Mutations in a nanobody designed against O-GlcNAcase BT_4395

The target was the GH84 domain of O-GlcNAcase BT_4395 from Bacteroides thetaiotaomicron.

Target sequence: RYRGVVEGFYGTPWSHQARLSQLKFYGKNKMNTYIYGPKDDPYHSAPNWRLPYPDKEAAQLQELVAVANENEVDFVWAIHPGQDIKWNKEDRDLLLAKFEKMYQLGVRSFAVFFDDISGEGTNPQKQAELLNYIDEKFAQVKPDINQLVMCPTEYNKSWSNPNGNYLTTLGDKLNPSIQIMWTGDRVISDITRDGISWINERIKRPAYIWWNFPVSDYVRDHLLLGPVYGNDTTIAKEMSGFVTNPMEHAESSKIAIYSVASYAWNPA

Starting nanobody, numbered sequentially rather than by an antibody scheme: QLQLVESGGGLVQAGGSLRLSCTASGSTTKMGWFRQGPGKEREFVAVIIIDIDLTYYVDSVKGRFTISRDNAKNTLYLQMNSLKSEDTAVYYCAAKRRFFDPEVYWGKGTRVTVSS

Folding the sequences together gives this model.
Amino acid sequence: RYRGVVEGFYGTPWSHQARLSQLKFYGKNKMNTYIYGPKDDPYHSAPNWRLPYPDKEAAQLQELVAVANENEVDFVWAIHPGQDIKWNKEDRDLLLAKFEKMYQLGVRSFAVFFDDISGEGTNPQKQAELLNYIDEKFAQVKPDINQLVMCPTEYNKSWSNPNGNYLTTLGDKLNPSIQIMWTGDRVISDITRDGISWINERIKRPAYIWWNFPVSDYVRDHLLLGPVYGNDTTIAKEMSGFVTNPMEHAESSKIAIYSVASYAWNPA
Amino acid sequence: QLQLVESGGGLVQAGGSLRLSCTASGSTTKMGWFRQGPGKEREFVAVIIIDIDLTYYVDSVKGRFTISRDNAKNTLYLQMNSLKSEDTAVYYCAAKRRFFDPEVYWGKGTRVTVSS
């Protein structure tokens, strides 16, 4: 089961030195997953997700992957293509070429994020077809690839359309090997048994939880020790993973990340 | 250390069939077959993800090869039908112990020769 951190916030991405410090911190605290997906990295998001990283940035990512491996942390690289992806062979092949470049840098786990987009990229059938193609032609044919994860467009209950079929289309069409992320009833939400049952029924697999840390400085000592799962600690078995999306300031985030890991790992 | 032992290779005429076996010494989450033909790089053939019983194949073997597993014995099979000369290769079993395992374990291989 995966547990760790997603760098998936808006604003200034963490510096290279901060990321190195974070990865070592995760290893010391028995977290095993780091998802790289900062919204303001131009080579993660539209339109430059299509382009390889420049040499300096590529070398830094290669170092991060090496340090992650040294600390038994699975480095997941995420692409955020949905705002401008065309559902055609050219963009599909560019995305795979980008993943192959990241594999050459040492990355062994991959994610495709479709959160916070609009337009044609939101189509669940096309998203599933793309992810299945990646799974079948890239992820499953390389024996050392660990994770393939997607973040859905409707990633919490309050933003889902109860009369639509987005989530059930993903559940029905997406290869079962692919993880589907979920934030709970709202973008920032406690994770409850009823909430996890609701999503798991629709996506037909255990949800991969993306937990957004509450944006309040004066609830640090309370929320850091507070109930991510409410008082029902057994719901951890109903999820495939749990990653927290912390704040922009990396060193301040360590206290919050430590508290989430302690609760999510050993809630008693 | 996970140990993988392949068996079942041999000489067979084109159009024939052969079944390969791979026994794992412990629990696995994912097992697969790869092959290396003369003068070629090792290539993916088939994989099974054990807990969800999901299989994938390279296009060149779809409809001819079937991967399966005996859940009780930690044994992986590859049923190869309608064999062609281009299927001649050393076939390797590969496995992961955990989904989140940086190490891939390999067997020593079993040779398949398809004669015309």

All structures and effects described here are a model's predictions, plausible but untested by experiment.

The first candidate, L54→Y/K96→S/F100→Y, left the nanobody a much weaker predicted binder. In the parent sequence (the best design so far), L54 had rested on target P176, K96 had hydrogen-bonded to target N146, and F100 had lain against target Y2, V73 and D74. Serine was perhaps too short to replace the lysine, but the candidate could not be placed reliably on the target, so its contacts were unknown.

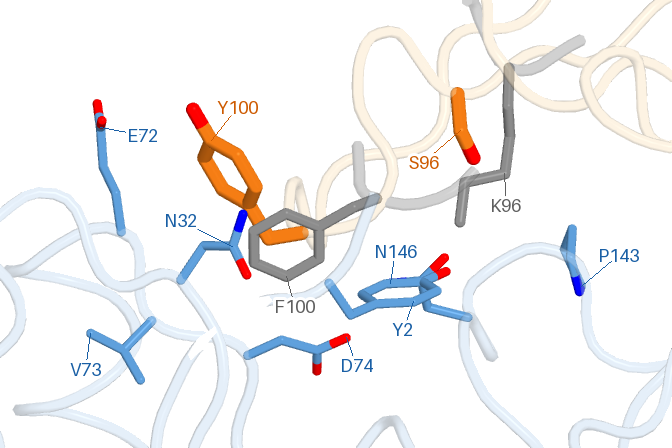
F100→Y and K96→S near target Y2, D74 and N146, with old side chains gray, new ones orange and target residues blue. The close-ups each come from a single predicted structure, whose polar contacts are dashed; the description keeps to bonds found in a majority of the models.

With Y56→N/K96→T/F100→S, binding would probably have been severely compromised. Binder Y56 had hydrogen-bonded to target D135 and S177 while leaning on E136 and Q140 in a target helix. Asparagine lacks that reach and broad ring, and the other mutations also shortened contacting side chains. No dependable complex emerged.

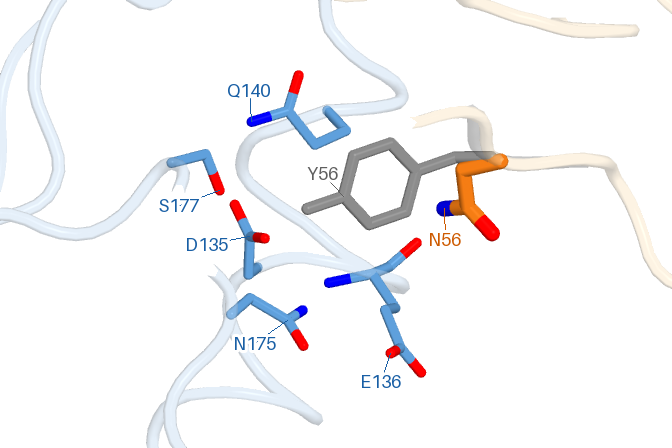
Y56→N, overlaid on the earlier pose, beside target D135, E136, Q140 and S177.

The K30→L/R98→S/F100→T variant was predicted to bind far worse than the parent sequence. Leucine could not supply the side-chain hydrogen bond from binder K30 to target Q140, and threonine removed the ring at 100. Binder R98 had held no lasting contact, making it a less obvious suspect, though the candidate's uncertain placement left the cause open.

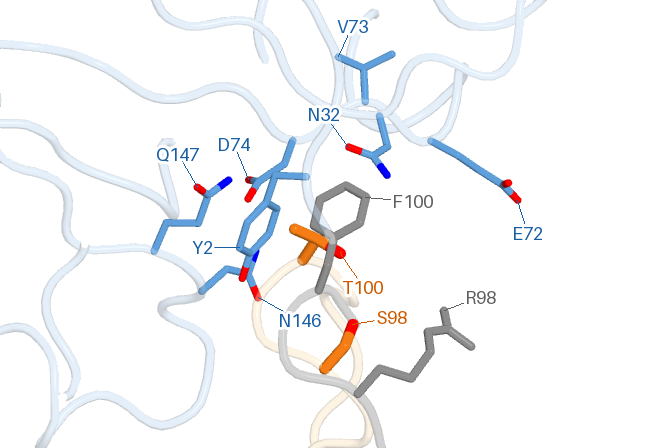
F100→T and R98→S, overlaid on the earlier pose, near target Y2, E72, D74 and N146.

V47→N/F100→K/D101→G made the nanobody a stronger predicted binder, and this candidate became the parent sequence. Where V47 had only grazed target Q140, N47 hydrogen-bonded to its backbone and side chain. K100 traded aromatic packing for a salt bridge with target E72. D101 had brushed target N146, whereas G101 brushed target N69 and R108.

Elsewhere, binder K30 switched from target Q140 to the backbone of target A139, K142 and I145. Binder Y56 lost its bond to target D135, and binder D59 its salt bridge with target K137. Either the new polar contacts or removal of the acid at 101 could have accounted for the gain.

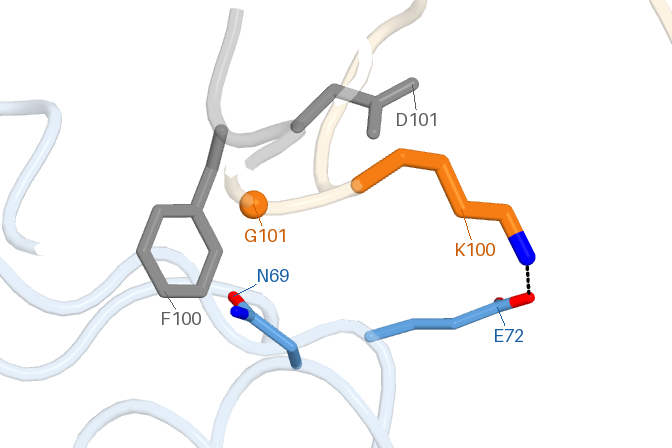
F100→K and D101→G near target N69 and E72, with the earlier binder overlaid on the candidate's pose.

Had N47→V/D51→I/P102→N been made, binding would probably have suffered greatly. The mutations removed the amide that bonded to target Q140 and the acid at 51 that formed a salt bridge with target R1. P102 had only skimmed target N69 and R108, although proline can also matter by stiffening a loop. No reliable pose was available to separate these effects.

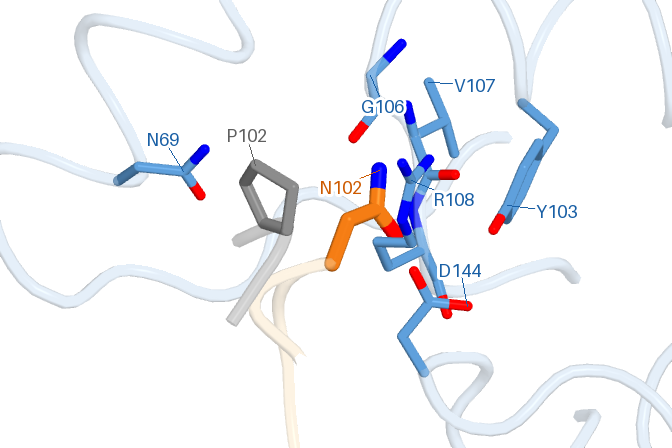
P102→N, overlaid on the earlier pose, near target N69 and R108.

The K30→Y/F99→H/P102→S candidate was modelled as a far poorer binder than the parent sequence, and it found no convincing position. K30 had bonded to the target backbone at A139, K142 and I145, a job suited to a flexible side chain ending in an amino group. F99 had covered target Y2, N32, E72 and D74, where a smaller, more polar histidine may have packed less well.

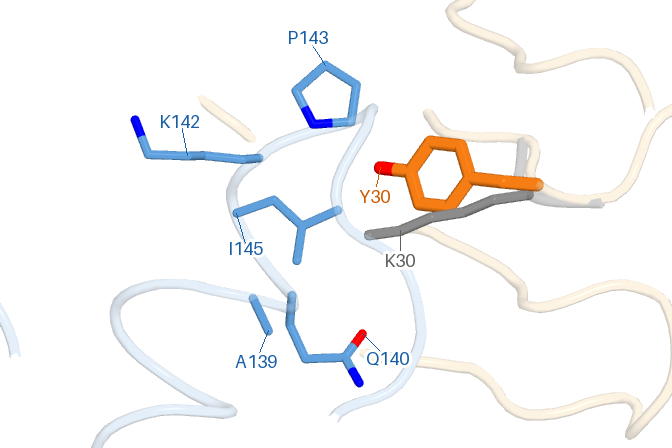
K30→Y, overlaid on the earlier pose, beside target A139, K142 and I145.

K30→Q/I49→S/L54→N left predicted binding much weaker and the bound arrangement unresolved. Besides giving up the charge of K30, it put small polar groups where I49 had met target Q147 and L54 had met target P176 and S177. Lost nonpolar packing was one plausible cost.

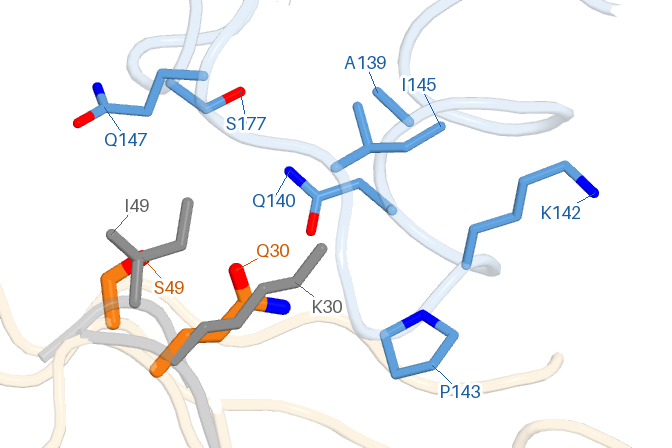
K30→Q and I49→S, overlaid on the earlier pose, near target A139, I145 and Q147.

With D51→A/G101→H/V104→T, binding would likely have fallen sharply. Alanine could not pair with target R1, histidine added bulk where there had been no side chain, and threonine brought a hydroxyl to the spot where V104 had sat against target P143 and D144. Without a trustworthy complex, any of these remained a possible cause.

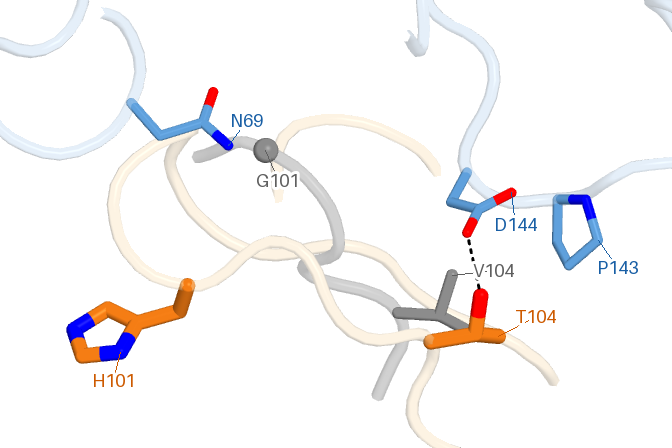
V104→T and G101→H near target N69, P143 and D144.

The L54→I/G101→S variant was a far better predicted binder than the parent sequence and replaced it. I54 kept the contact with target P176, while binder I52 took over the one with target S177. S101 had no consistent partner, in place of glycine's faint contacts. Target Q140 gained a hydrogen bond from binder K30 and packing from binder F44, though its backbone lost the bond from binder N47. Binder R98 also no longer sat near the like-charged target R1. The mutated residues' own contacts did not explain the gain, which may have come from these surrounding adjustments.

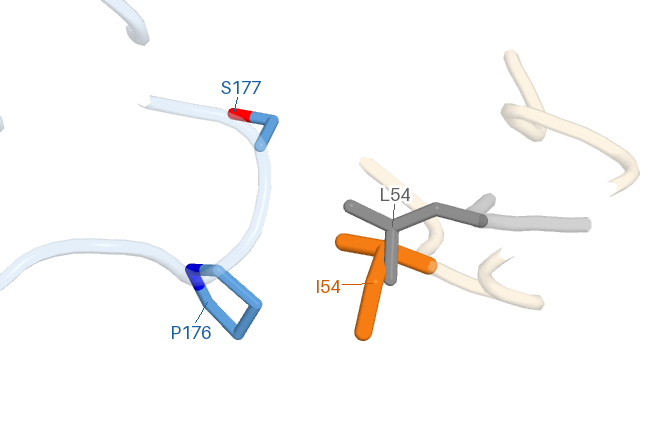
L54→I beside target P176 and S177.

N47→V/I54→V/K100→F gave a stronger predicted binder and was carried forward. V47 gave up the hydrogen bond to target Q140, as binder F44 did its packing there, while V54 stayed on target P176. K100 had by then lost any stable contact, and F100 settled against target N32 and E72. Nearby, binder R98 gained a salt bridge with target E72, binder F99 met target Y2, and binder P102 met target R108. Better seating of this whole loop may have outweighed the losses.

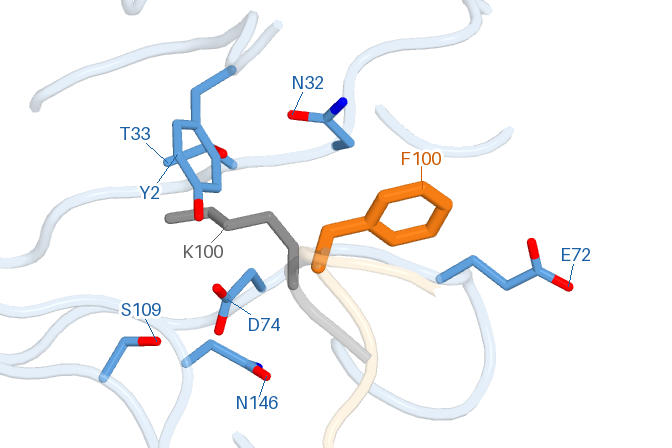
K100→F near target Y2, N32, E72 and D74.

Had V47→E/R98→E/F99→L been introduced, binding would probably have been badly impaired. Reversing the charge at 98 replaced the partner of target E72 with an acid likely to repel it, and leucine lacked the flat ring that had lain on target R1 and Y2. V47 had hardly reached target Q140. The new contacts could not be assigned with confidence.

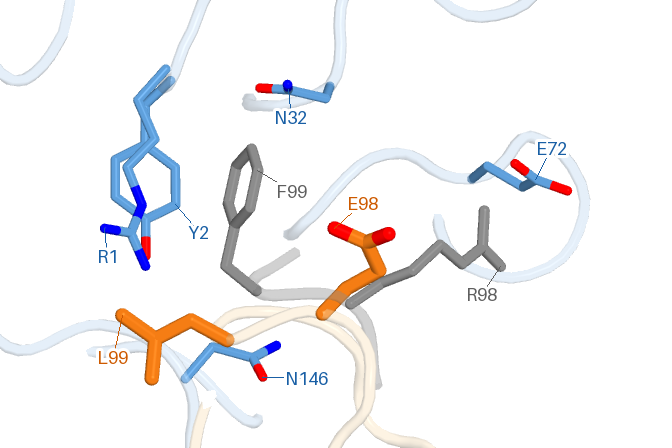
F99→L and R98→E, overlaid on the earlier pose, near target R1, Y2 and E72.

The D51→R/Y56→K/F99→Q candidate was computed to bind much less well than the parent sequence, with no settled pose. Arginine at 51 would have faced target R1 with the same charge. The binder also lost aromatic rings from the target's D135–Q140 helix and its R1–Y2 patch, so both repulsion and poorer packing may have contributed.

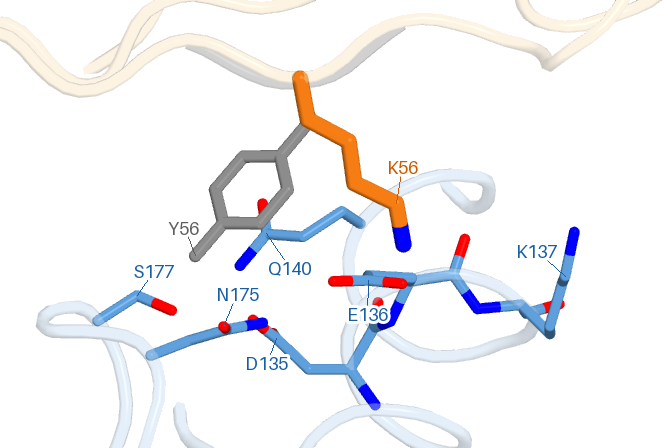
Y56→K, overlaid on the earlier pose, beside target D135, E136, Q140 and S177.

V54→I/S101→E left the nanobody a much weaker binder in the prediction. Locally, little changed: position 54 still rested on target P176, and 101 still grazed target N146. However, binder R98 lost its salt bridge with target E72, and binder P102 came off target R108. Because I54 had appeared in an earlier parent sequence, the glutamate was the likelier cause, perhaps by disturbing its loop.

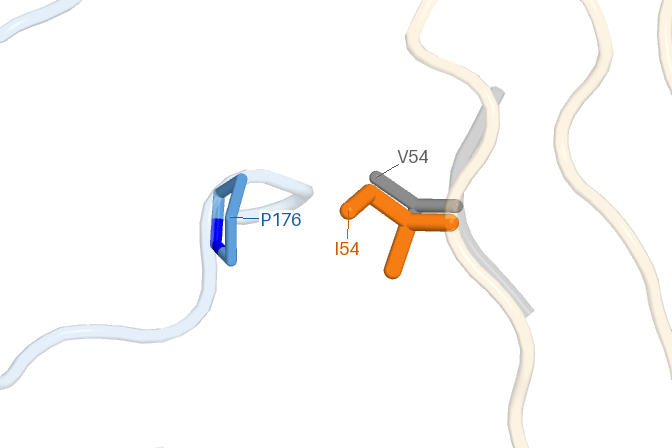
V54→I beside target P176.

With Y56→K/S101→I/P102→W, binding would probably have been greatly reduced. Yet K56 formed a salt bridge with target D135 and kept contact with target Q140 and S177, while W102 reached beyond target R108 to V65, N69 and F75. Against that, position 56 lost target E136, and binder K30 moved from target Q140 to the backbone of target I145. I101 brushed target E72, which lost its pairing with binder R98. The attractive new contacts apparently did not repay the disruption.

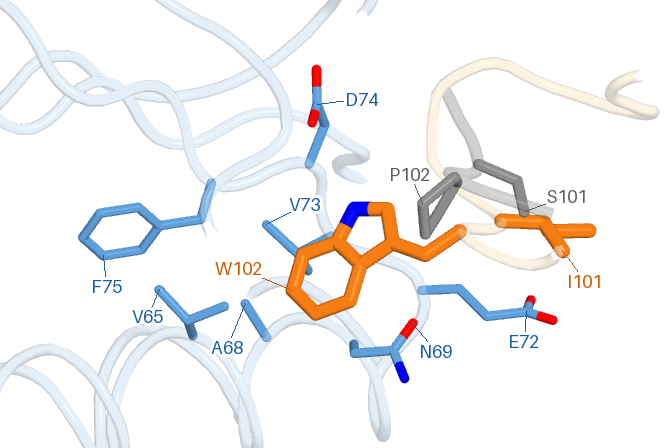
P102→W and S101→I near target V65, N69, E72 and F75.

The I49→L/V104→L variant was a far worse predicted binder than the parent sequence. L49 pressed on target S177, which I49 had only skimmed, while L104 kept target P143 but lost D144. Binder K30 also lost its bond to target Q140. Such a large cost for conservative mutations suggested that shape mattered at one or both positions.

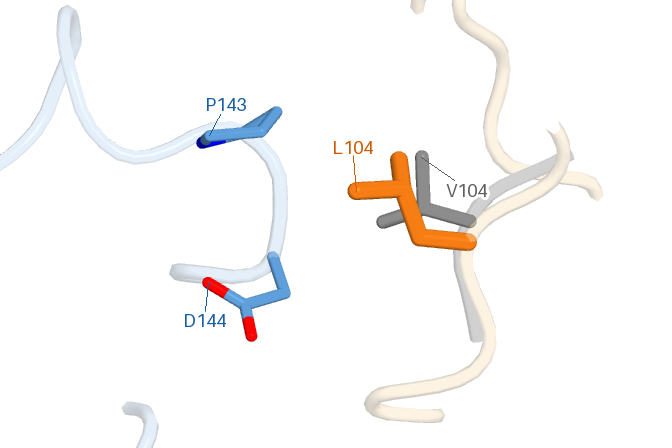
V104→L beside target P143 and D144.

V47→K/D51→I/Y56→L weakened predicted binding greatly and gave no credible complex. Isoleucine could not form the salt bridge with target R1, and leucine had no hydroxyl to offer target D135 and S177. Lysine also introduced a long, charged side chain where valine had lain lightly by target Q140.

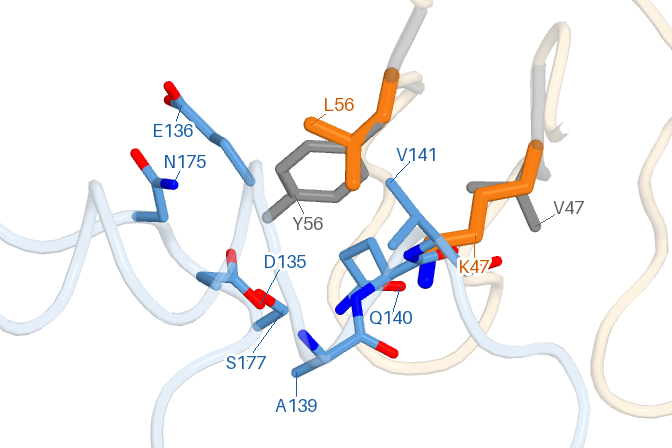
Y56→L and V47→K, overlaid on the earlier pose, near target D135, Q140 and S177.

Had D51→V/V54→S been made, binding would probably have been much poorer. V51 had no lasting contact to replace the salt bridge with target R1, and S54 scarcely reached target P176. With no changes seen elsewhere, these local losses were the likely explanation, though their shares could not be separated.

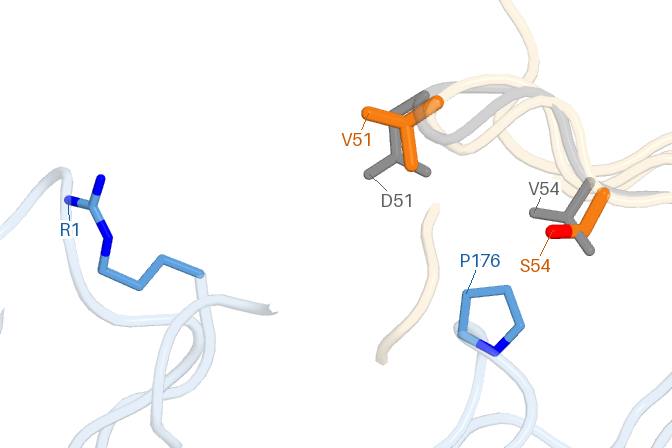
V54→S and D51→V near target R1 and P176.

The best design overall was the parent sequence left by N47→V/I54→V/K100→F: QLQLVESGGGLVQAGGSLRLSCTASGSTTKMGWFRQGPGKEREFVAVIIIDIDVTYYVDSVKGRFTISRDNAKNTLYLQMNSLKSEDTAVYYCAAKRRFFSPEVYWGKGTRVTVSS

It was predicted to bind far better than the starting nanobody. Positions 47 and 100 had returned to their original residues, so the net change was just L54→V/D101→S.

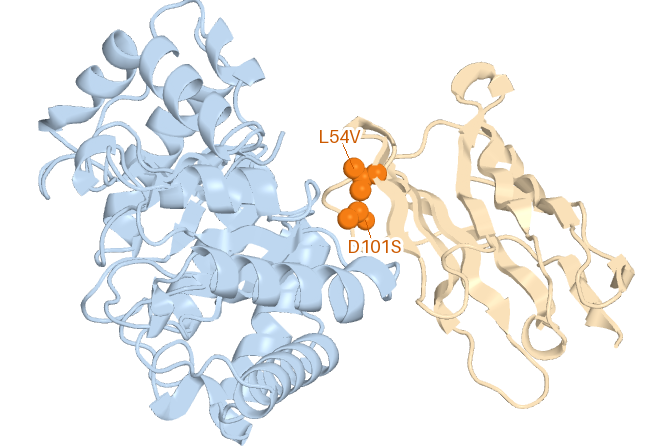
The whole final complex, with the target pale blue, the binder pale orange and the side chains that differ from the start as orange spheres.

The predictions favored a binder that held the target's D135–V141 helix with a tyrosine at 56, a lysine at 30, an acid at 59 and a phenylalanine at 44. Binder F34, V104 and W106 gathered around target P143, binder K96 bonded to target N146, and aliphatic side chains at binder 52 and 54 covered target S177 and P176. Complementary charges were preferred, with binder D51 facing target R1 and binder R98 facing target E72. The rest of that binder loop did best with phenylalanines at 99 and 100, a small uncharged residue at 101 and proline at 102.

The predictions disfavored removing or reversing those paired charges, replacing binder K30, Y56 or F99, making position 54 polar, and putting an acidic or bulky residue at 101. Even leucines at 49 and 104 were costly together. Since every candidate combined mutations, each preference for a single position remained an inference.